Editing an antibody Fv against a DUF1330 domain-containing protein

The target is a DUF1330 domain-containing protein from Betaproteobacteria.

Target sequence: MSVKIIGLIRLKDPAAFETYRSQVGATVERYRGSIVARGAVDKTWWNELPCAPFEAYVELSFPSAEDADRWATSPEYQALVPVRTAAMDLMLFRVVG

Starting binder, with heavy (H:) and light (L:) chains each numbered sequentially: VH: EVKLLESGPGLVQPSQTLSLTCTVSGFSLTQYDVSWVRQPPGKGLEWIAAIPFFGSTLYNSALKSRLSINRDTSKSQVFLKMNSLQTEDTAIYFCTRDDDGGGFDYWGPGTMVTVSS VL: DIQMTQSPPSLSASLGDKVTITCQASQDIKNVLAWYQQKPGKAPRQLIRYASKLELGTPSRFSGSGSGRDFSFSISNVASEDIASYYCLQSLKGSTFGAGTKLEIK

Predicted complex (target, then binder):
Amino acid sequence: MSVKIIGLIRLKDPAAFETYRSQVGATVERYRGSIVARGAVDKTWWNELPCAPFEAYVELSFPSAEDADRWATSPEYQALVPVRTAAMDLMLFRVVG
Amino acid sequence: EVKLLESGPGLVQPSQTLSLTCTVSGFSLTQYDVSWVRQPPGKGLEWIAAIPFFGSTLYNSALKSRLSINRDTSKSQVFLKMNSLQTEDTAIYFCTRDDDGGGFDYWGPGTMVTVSS
Amino acid sequence: DIQMTQSPPSLSASLGDKVTITCQASQDIKNVLAWYQQKPGKAPRQLIRYASKLELGTPSRFSGSGSGRDFSFSISNVASEDIASYYCLQSLKGSTFGAGTKLEIK
Repeated sequence: MSVKIIGLIRLKDPAAFETYRSQVGATVERYRGSIVARGAVDKTWWNELPCAPFEAYVELSFPSAEDADRWATSPEYQALVPVRTAAMDLMLFRVVG
Repeated sequence: EVKLLESGPGLVQPSQTLSLTCTVSGFSLTQYDVSWVRQPPGKGLEWIAAIPFFGSTLYNSALKSRLSINRDTSKSQVFLKMNSLQTEDTAIYFCTRDDDGGGFDYWGPGTMVTVSS
Repeated sequence: DIQMTQSPPSLSASLGDKVTITCQASQDIKNVLAWYQQKPGKAPRQLIRYASKLELGTPSRFSGSGSGRDFSFSISNVASEDIASYYCLQSLKGSTFGAGTKLEIK
């Protein structure tokens, strides 16, 4: 059963974000996933959760929860965490349906 | 179907400002980056600017002082301006869809810009 | 800025040959490198992403390899339709094309 991963992004450093983005796609594809959607927030109607505003979102798809877990903990993706941390504040979570 | 189409003035004089428009269809500017690439006649490809899906800007450092990129996402248009044109700026200008480090996967046909007195 | 040194600037090959084009980056670009084919009067066409992954529609006689700073692109069994210029592109930080390689068939 395929799973979705959602990222909510508040940018800190646009240049670091581009460096992260240029590499993350390859790591997702290596673990059988794909980046299926992304977008910039253009309007917020309500923000009733106690969370910081975010400016972008990303959506990944993996064939299974196991594949998503392998990606998230992989050496290839974990090597990107330093540049990810420089680039953004991120909430990344898996959704089951 | 993904399509990109450049439009511009064709012939311009030195010292003037170049204004180019890239009109896209088949994808949203809020989901994909767009880059501009130029090619002087008989020469190689040179990346000049990009506007990522979230609206920030990236420029070739050698040209940055003369460039401005922006967009209107509701009209699916990306705009490039280049100030202080010189004859060396004569080139075909392409816009292209930029796939997050995966490369430039769809290209417009390009528009020729000749900078001549 | 990242420099890309592409070699050779031109190649002449016979039909059926294997040819190889190289690109060297001035610093580590991981695998964030693409290869393009451009025929005269046309926009470039992407052949390869992430150093070695063929784009849909790229014939299997095209291949790419490398990581870090040193990258290779090969065409096996060169055909007349392969007459074109070929470019590498790094996109780790900004984007930088190699100077290009013109392939001719003789």

All structures and binding effects here are computed predictions, and none is an experimental finding.

In CDR-H2, H:L58 rests against target E18. True or false: the H:L58->F mutant is predicted to bind less tightly than the starting design. False; it is predicted to bind far more tightly, and it becomes the running best. H:F58 keeps the E18 contact and also reaches P14 and A15. The broad ring probably covers this nonpolar patch of helix better than leucine can.

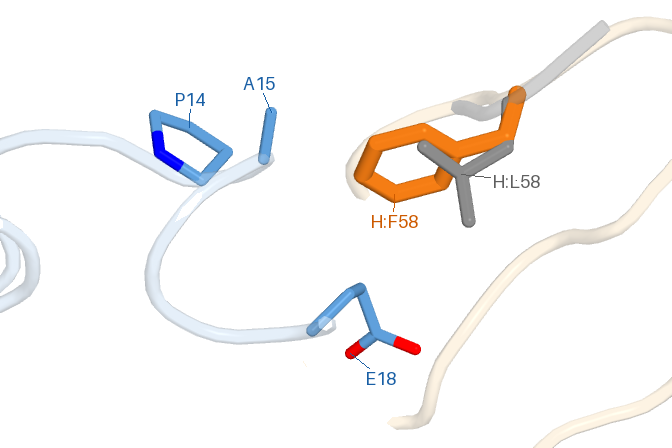
H:L58->F beside target P14, A15 and E18, with the old side chain gray, the new one orange and target residues blue. Each close-up shows one of several predicted models, with close polar atoms joined by dashes; the text goes by what most predictions agree on, which may be fewer bonds.

H:G101, in CDR-H3, only grazes target S22. Is there any predicted binding penalty from H:G101->I? Yes, a large one. The isoleucine does lie against S22, but L:V32 loses its contact there, while H:D100 loses its salt bridge to target R38 and sits near the like-charged E18. A branched side chain in place of flexible glycine seems to distort the loop.

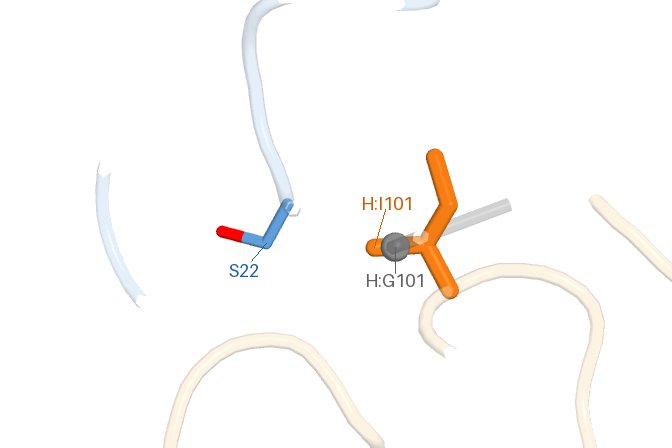
H:G101->I beside target S22.

L:E55, in CDR-L2, has no lasting contact with the target. How does the L:E55->A mutant stack up against the running best on predicted binding? Behind it. The alanine makes no steady contact either, yet L:Y50 loses its packing on target G25 and E29, and L:K53 its packing on E29. The glutamate may help position this loop indirectly.

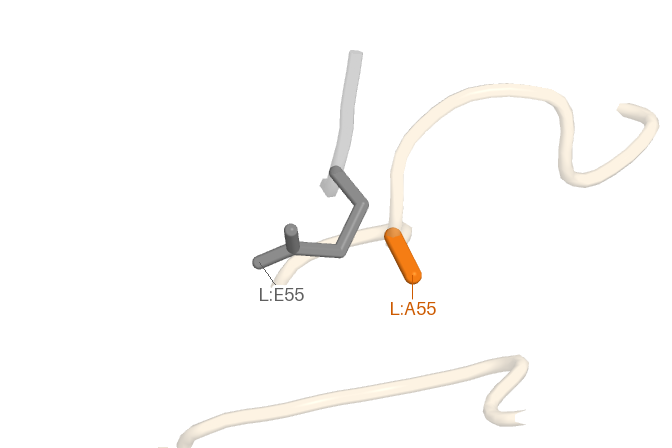
H:55 is not the site here: this is L:E55->A, with no target residue close enough to draw.

H:F53, in CDR-H2, nestles among target helix residues F17 and R21 and strand residues R38, G39, A40 and A56. In the computational model, does H:F53->W tighten or loosen the complex? It loosens it greatly. Tryptophan keeps most of these partners but loses R21 and A40, and neighboring H:P52 comes off E18. The larger ring is probably a poor fit between helix and strands.

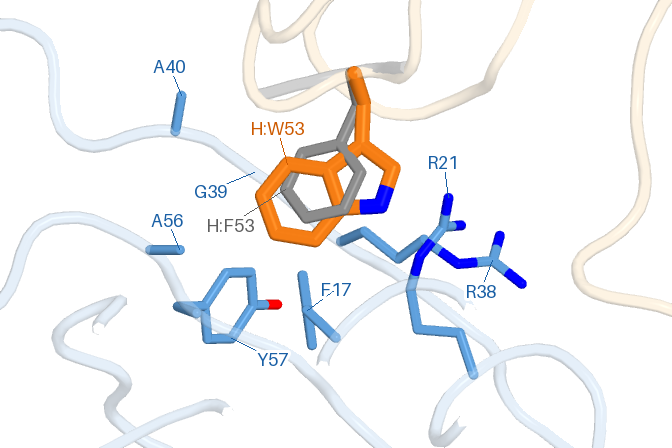
H:F53->W among target F17, R21, R38, G39, A40 and A56.

H:D33, in CDR-H1, forms a salt bridge with target R21 but lies near the negative E18. With H:D33->Q, is predicted binding tightened or loosened? Loosened, and by a lot. Glutamine makes a hydrogen bond to R21, and H:P52 and H:F54 stop packing on E18. The charge pairing with R21 appears to be worth more than relief from the nearby repulsion.

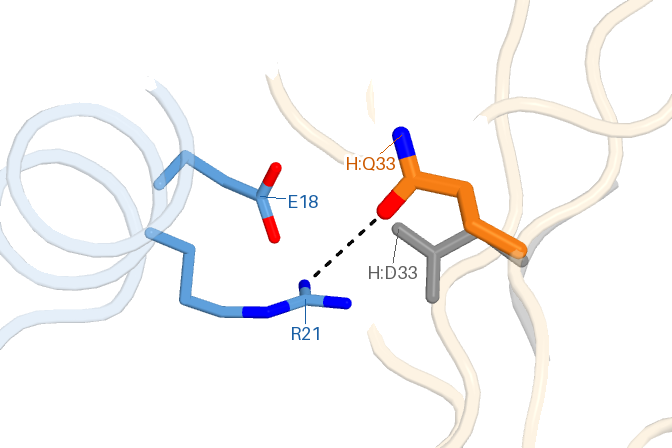
H:D33->Q beside target E18 and R21.

L:L92, in CDR-L3, lies against target T19 and Q23. After L:L92->Y, how well is the binder expected to bind? Probably less well than before. L:Y92 keeps Q23 and makes a backbone hydrogen bond to S22, but gives up T19. Compact leucine may follow this stretch of helix more closely than a long, flat ring.

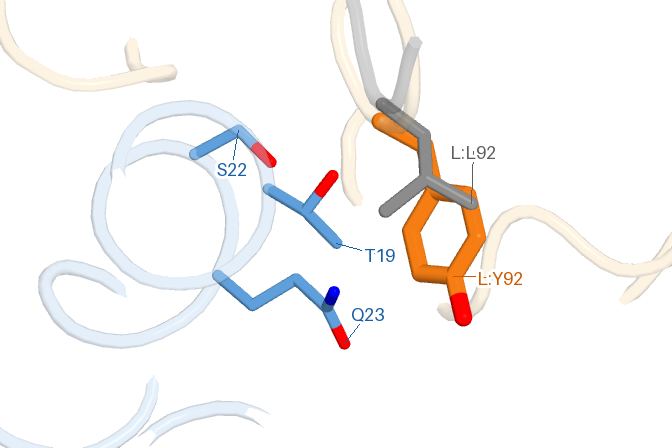
L:L92->Y beside target T19, S22 and Q23.

H:T30, in CDR-H1, shares a backbone-to-backbone hydrogen bond with target A40. True or false: the H:T30->S mutant is predicted to bind less tightly than the running best. False; predicted binding is roughly equal, and the edit is not kept. Serine preserves the bond, which uses only main-chain atoms and so presumably has little need of threonine's methyl group.

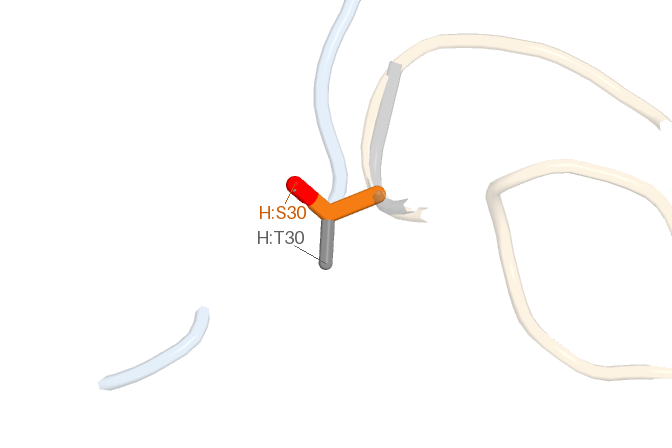
H:T30->S, with no target residue close enough to draw.

H:F54, in CDR-H2, presses against target L11, F17, E18 and R21. Does the model show any binding penalty from H:F54->Y? None; it shows a bonus, and this mutant becomes the running best. Tyrosine no longer packs on R21, but holds the others and adds a hydrogen bond to E18. Its hydroxyl likely supplies a polar link while the ring still covers the hydrophobic surface.

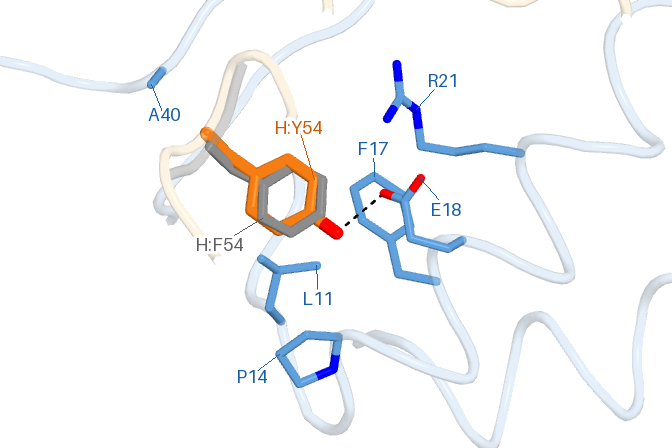
H:F54->Y beside target L11, P14, F17, E18 and R21.

H:Y32, in CDR-H1, just brushes target R38. How does the H:Y32->F mutant compare with the running best on predicted binding? Roughly level, so tyrosine stays. Phenylalanine makes the same glancing contact, suggesting that the hydroxyl contributes little here.

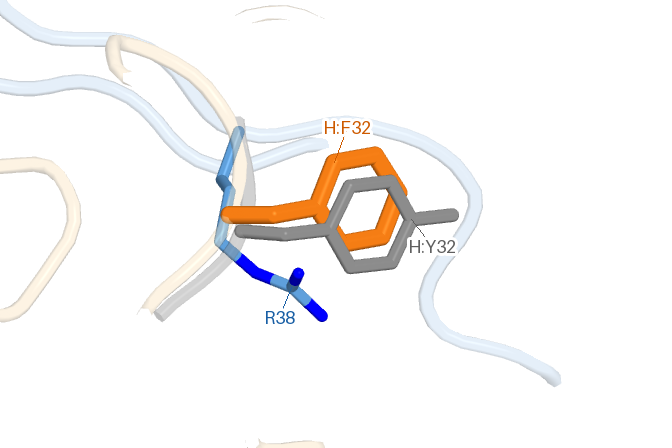
H:Y32->F beside target R38.

With H:Y54 now next to it, H:F53 touches target F17, R21, R38, G39 and A56. In this setting, does H:F53->W tighten or loosen the modelled complex? It loosens it. Tryptophan picks up A40 but again loses R21, and H:P52 again comes off E18. These repeated losses suggest that the pocket suits a ring of phenylalanine's size.

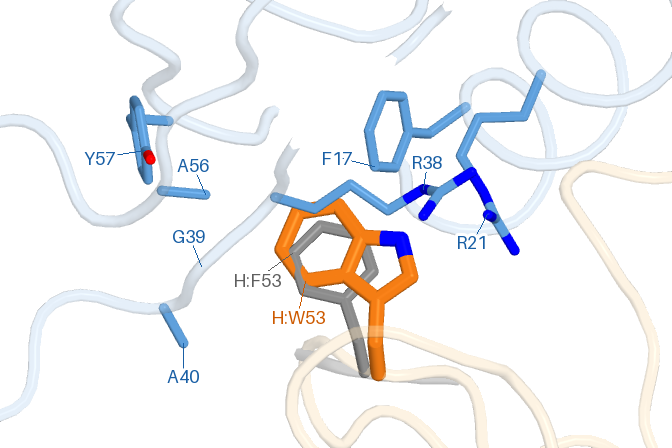
H:F53->W among target F17, R21, R38, G39, A40 and A56.

H:P52, in CDR-H2, sits against target E18. With H:P52->E, is binding tightened or loosened in the prediction? Sharply loosened, by the look of it. The glutamate forms a salt bridge with target R21, but the packing on E18 goes, and H:Y54 loses both its packing and its hydrogen bond there. Proline probably shapes the loop, and another acid so near E18 may be unwelcome.

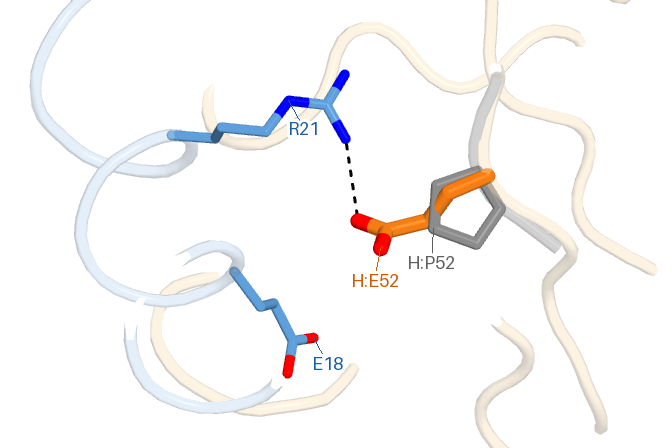
H:P52->E beside target E18 and R21.

L:Y50, in CDR-L2, covers target G25 and A26 and hydrogen-bonds to the A26 backbone. After L:Y50->H, how well is the binder expected to bind? Probably about as well as before, and the edit is set aside. Histidine keeps its packing on A26, loses G25 and hydrogen-bonds to E29 instead. One set of contacts seems to compensate for the other.

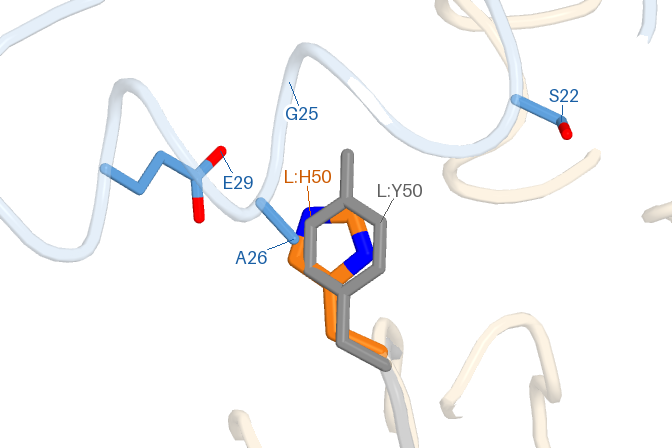
L:Y50->H beside target S22, G25, A26 and E29.

H:Y54 lies on target L11, F17 and E18 and hydrogen-bonds to E18. True or false: the H:Y54->Q mutant is predicted to bind less tightly than the running best. True. Glutamine still touches L11 and F17 and still hydrogen-bonds to E18, but no longer packs against it. Taken with the phenylalanine result, this suggests that the position does best with a ring and a hydrogen-bonding group together.

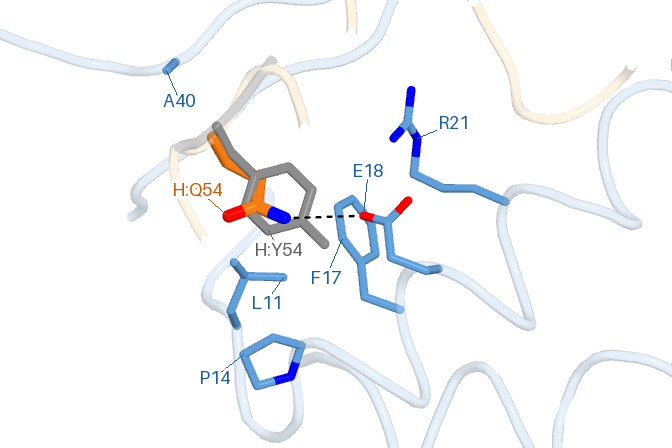
H:Y54->Q beside target L11, P14, F17, E18 and R21.

L:S91, in CDR-L3, makes only a faint contact with target S22. Is any binding penalty predicted from L:S91->G? None, and no bonus either, so serine is retained. Glycine's contact is just as faint, and the serine side chain seems to add little.

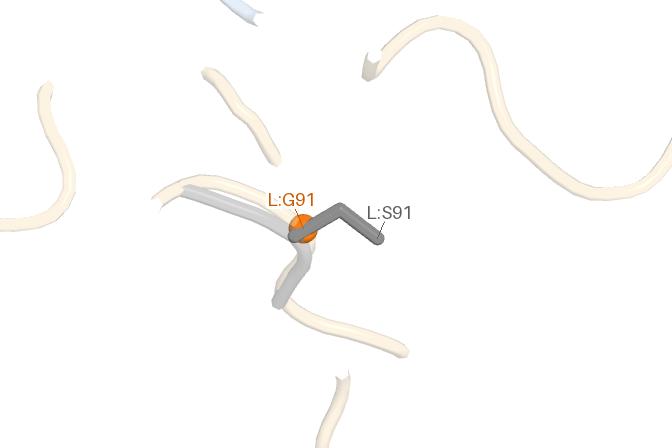
L:S91->G, with no target residue close enough to draw.

L:K93, also in CDR-L3, skims target T19. Where does the L:K93->E mutant stand against the running best on predicted binding? Roughly level, and it is not carried forward. Glutamate skims T19 in the same way. Reversing the charge probably matters little because neither residue has a charged partner on the target.

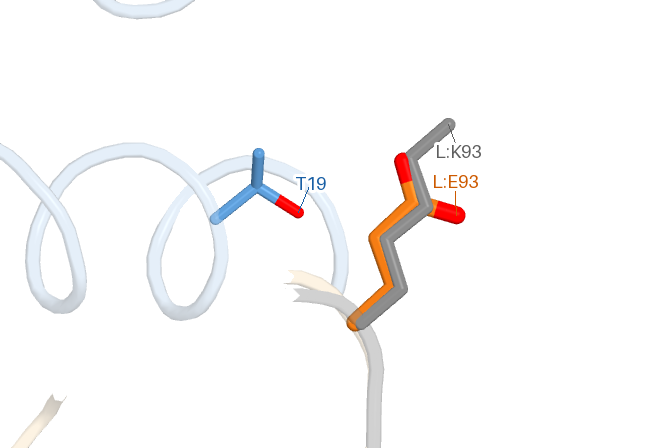
L:K93->E beside target T19.

H:G102, in CDR-H3, makes no steady contact with the target. In the computational model, does H:G102->K tighten or loosen the complex? It tightens it, and this mutant becomes the running best. The lysine only just reaches target E29, while H:D99 gains a salt bridge to R38 and H:D100 packs on I35. Attraction to E29 or a better-seated loop could be responsible, though the lysine's own slim contact does not settle it.

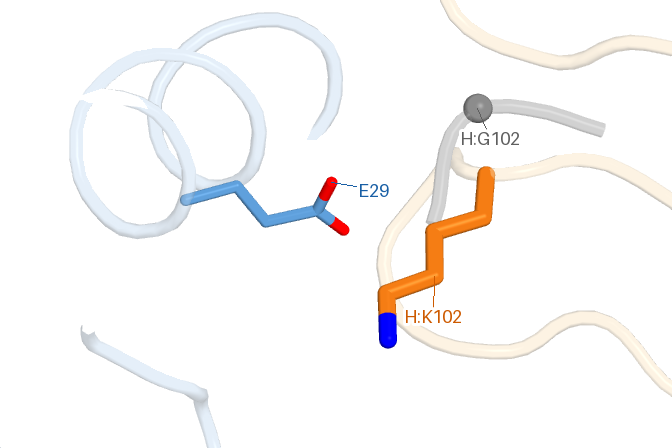
H:G102->K beside target E29.

The best design overall carries H:L58->F + H:F54->Y + H:G102->K. It is predicted to bind far better than the starting design, and its interface is modelled with confidence.

Final sequence: VH: EVKLLESGPGLVQPSQTLSLTCTVSGFSLTQYDVSWVRQPPGKGLEWIAAIPFYGSTFYNSALKSRLSINRDTSKSQVFLKMNSLQTEDTAIYFCTRDDDGKGFDYWGPGTMVTVSS VL: DIQMTQSPPSLSASLGDKVTITCQASQDIKNVLAWYQQKPGKAPRQLIRYASKLELGTPSRFSGSGSGRDFSFSISNVASEDIASYYCLQSLKGSTFGAGTKLEIK

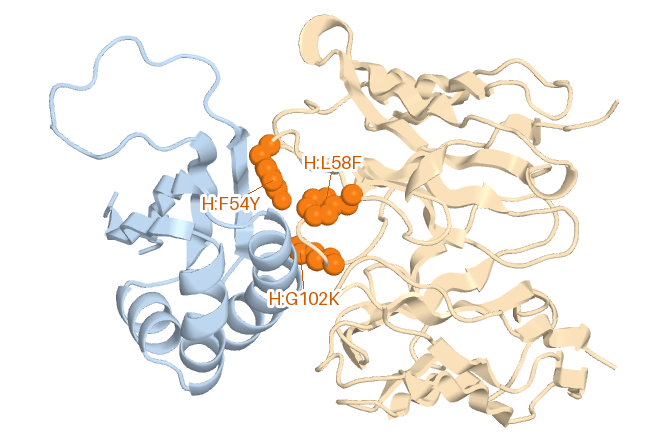
The whole final complex, with the target pale blue, the binder pale orange and the side chains that differ from the start as orange spheres.

For this target, the predictions favor an aromatic CDR-H2: phenylalanine at H:53 between helix and strands, tyrosine at H:54 to cover target L11 and F17 and hydrogen-bond to E18, and phenylalanine at H:58 over P14 and A15, with proline kept at H:52. They also favor complementary charge. H:D33, H:D99 and H:D100 engage target R21 and R38, while framework L:R49 pairs with E29 and H:K102 lies near it. Leucine at L:92 suits target T19 and Q23, and L:50 accepts tyrosine or histidine over A26.

The predictions argue against enlarging the ring at H:53, removing it at H:54, neutralizing H:D33, or putting an acid at H:52, isoleucine at H:101 or tyrosine at L:92. L:E55 appears worth keeping despite its lack of direct contact, whereas the edits tried at H:30, H:32, L:91 and L:93 make little predicted difference.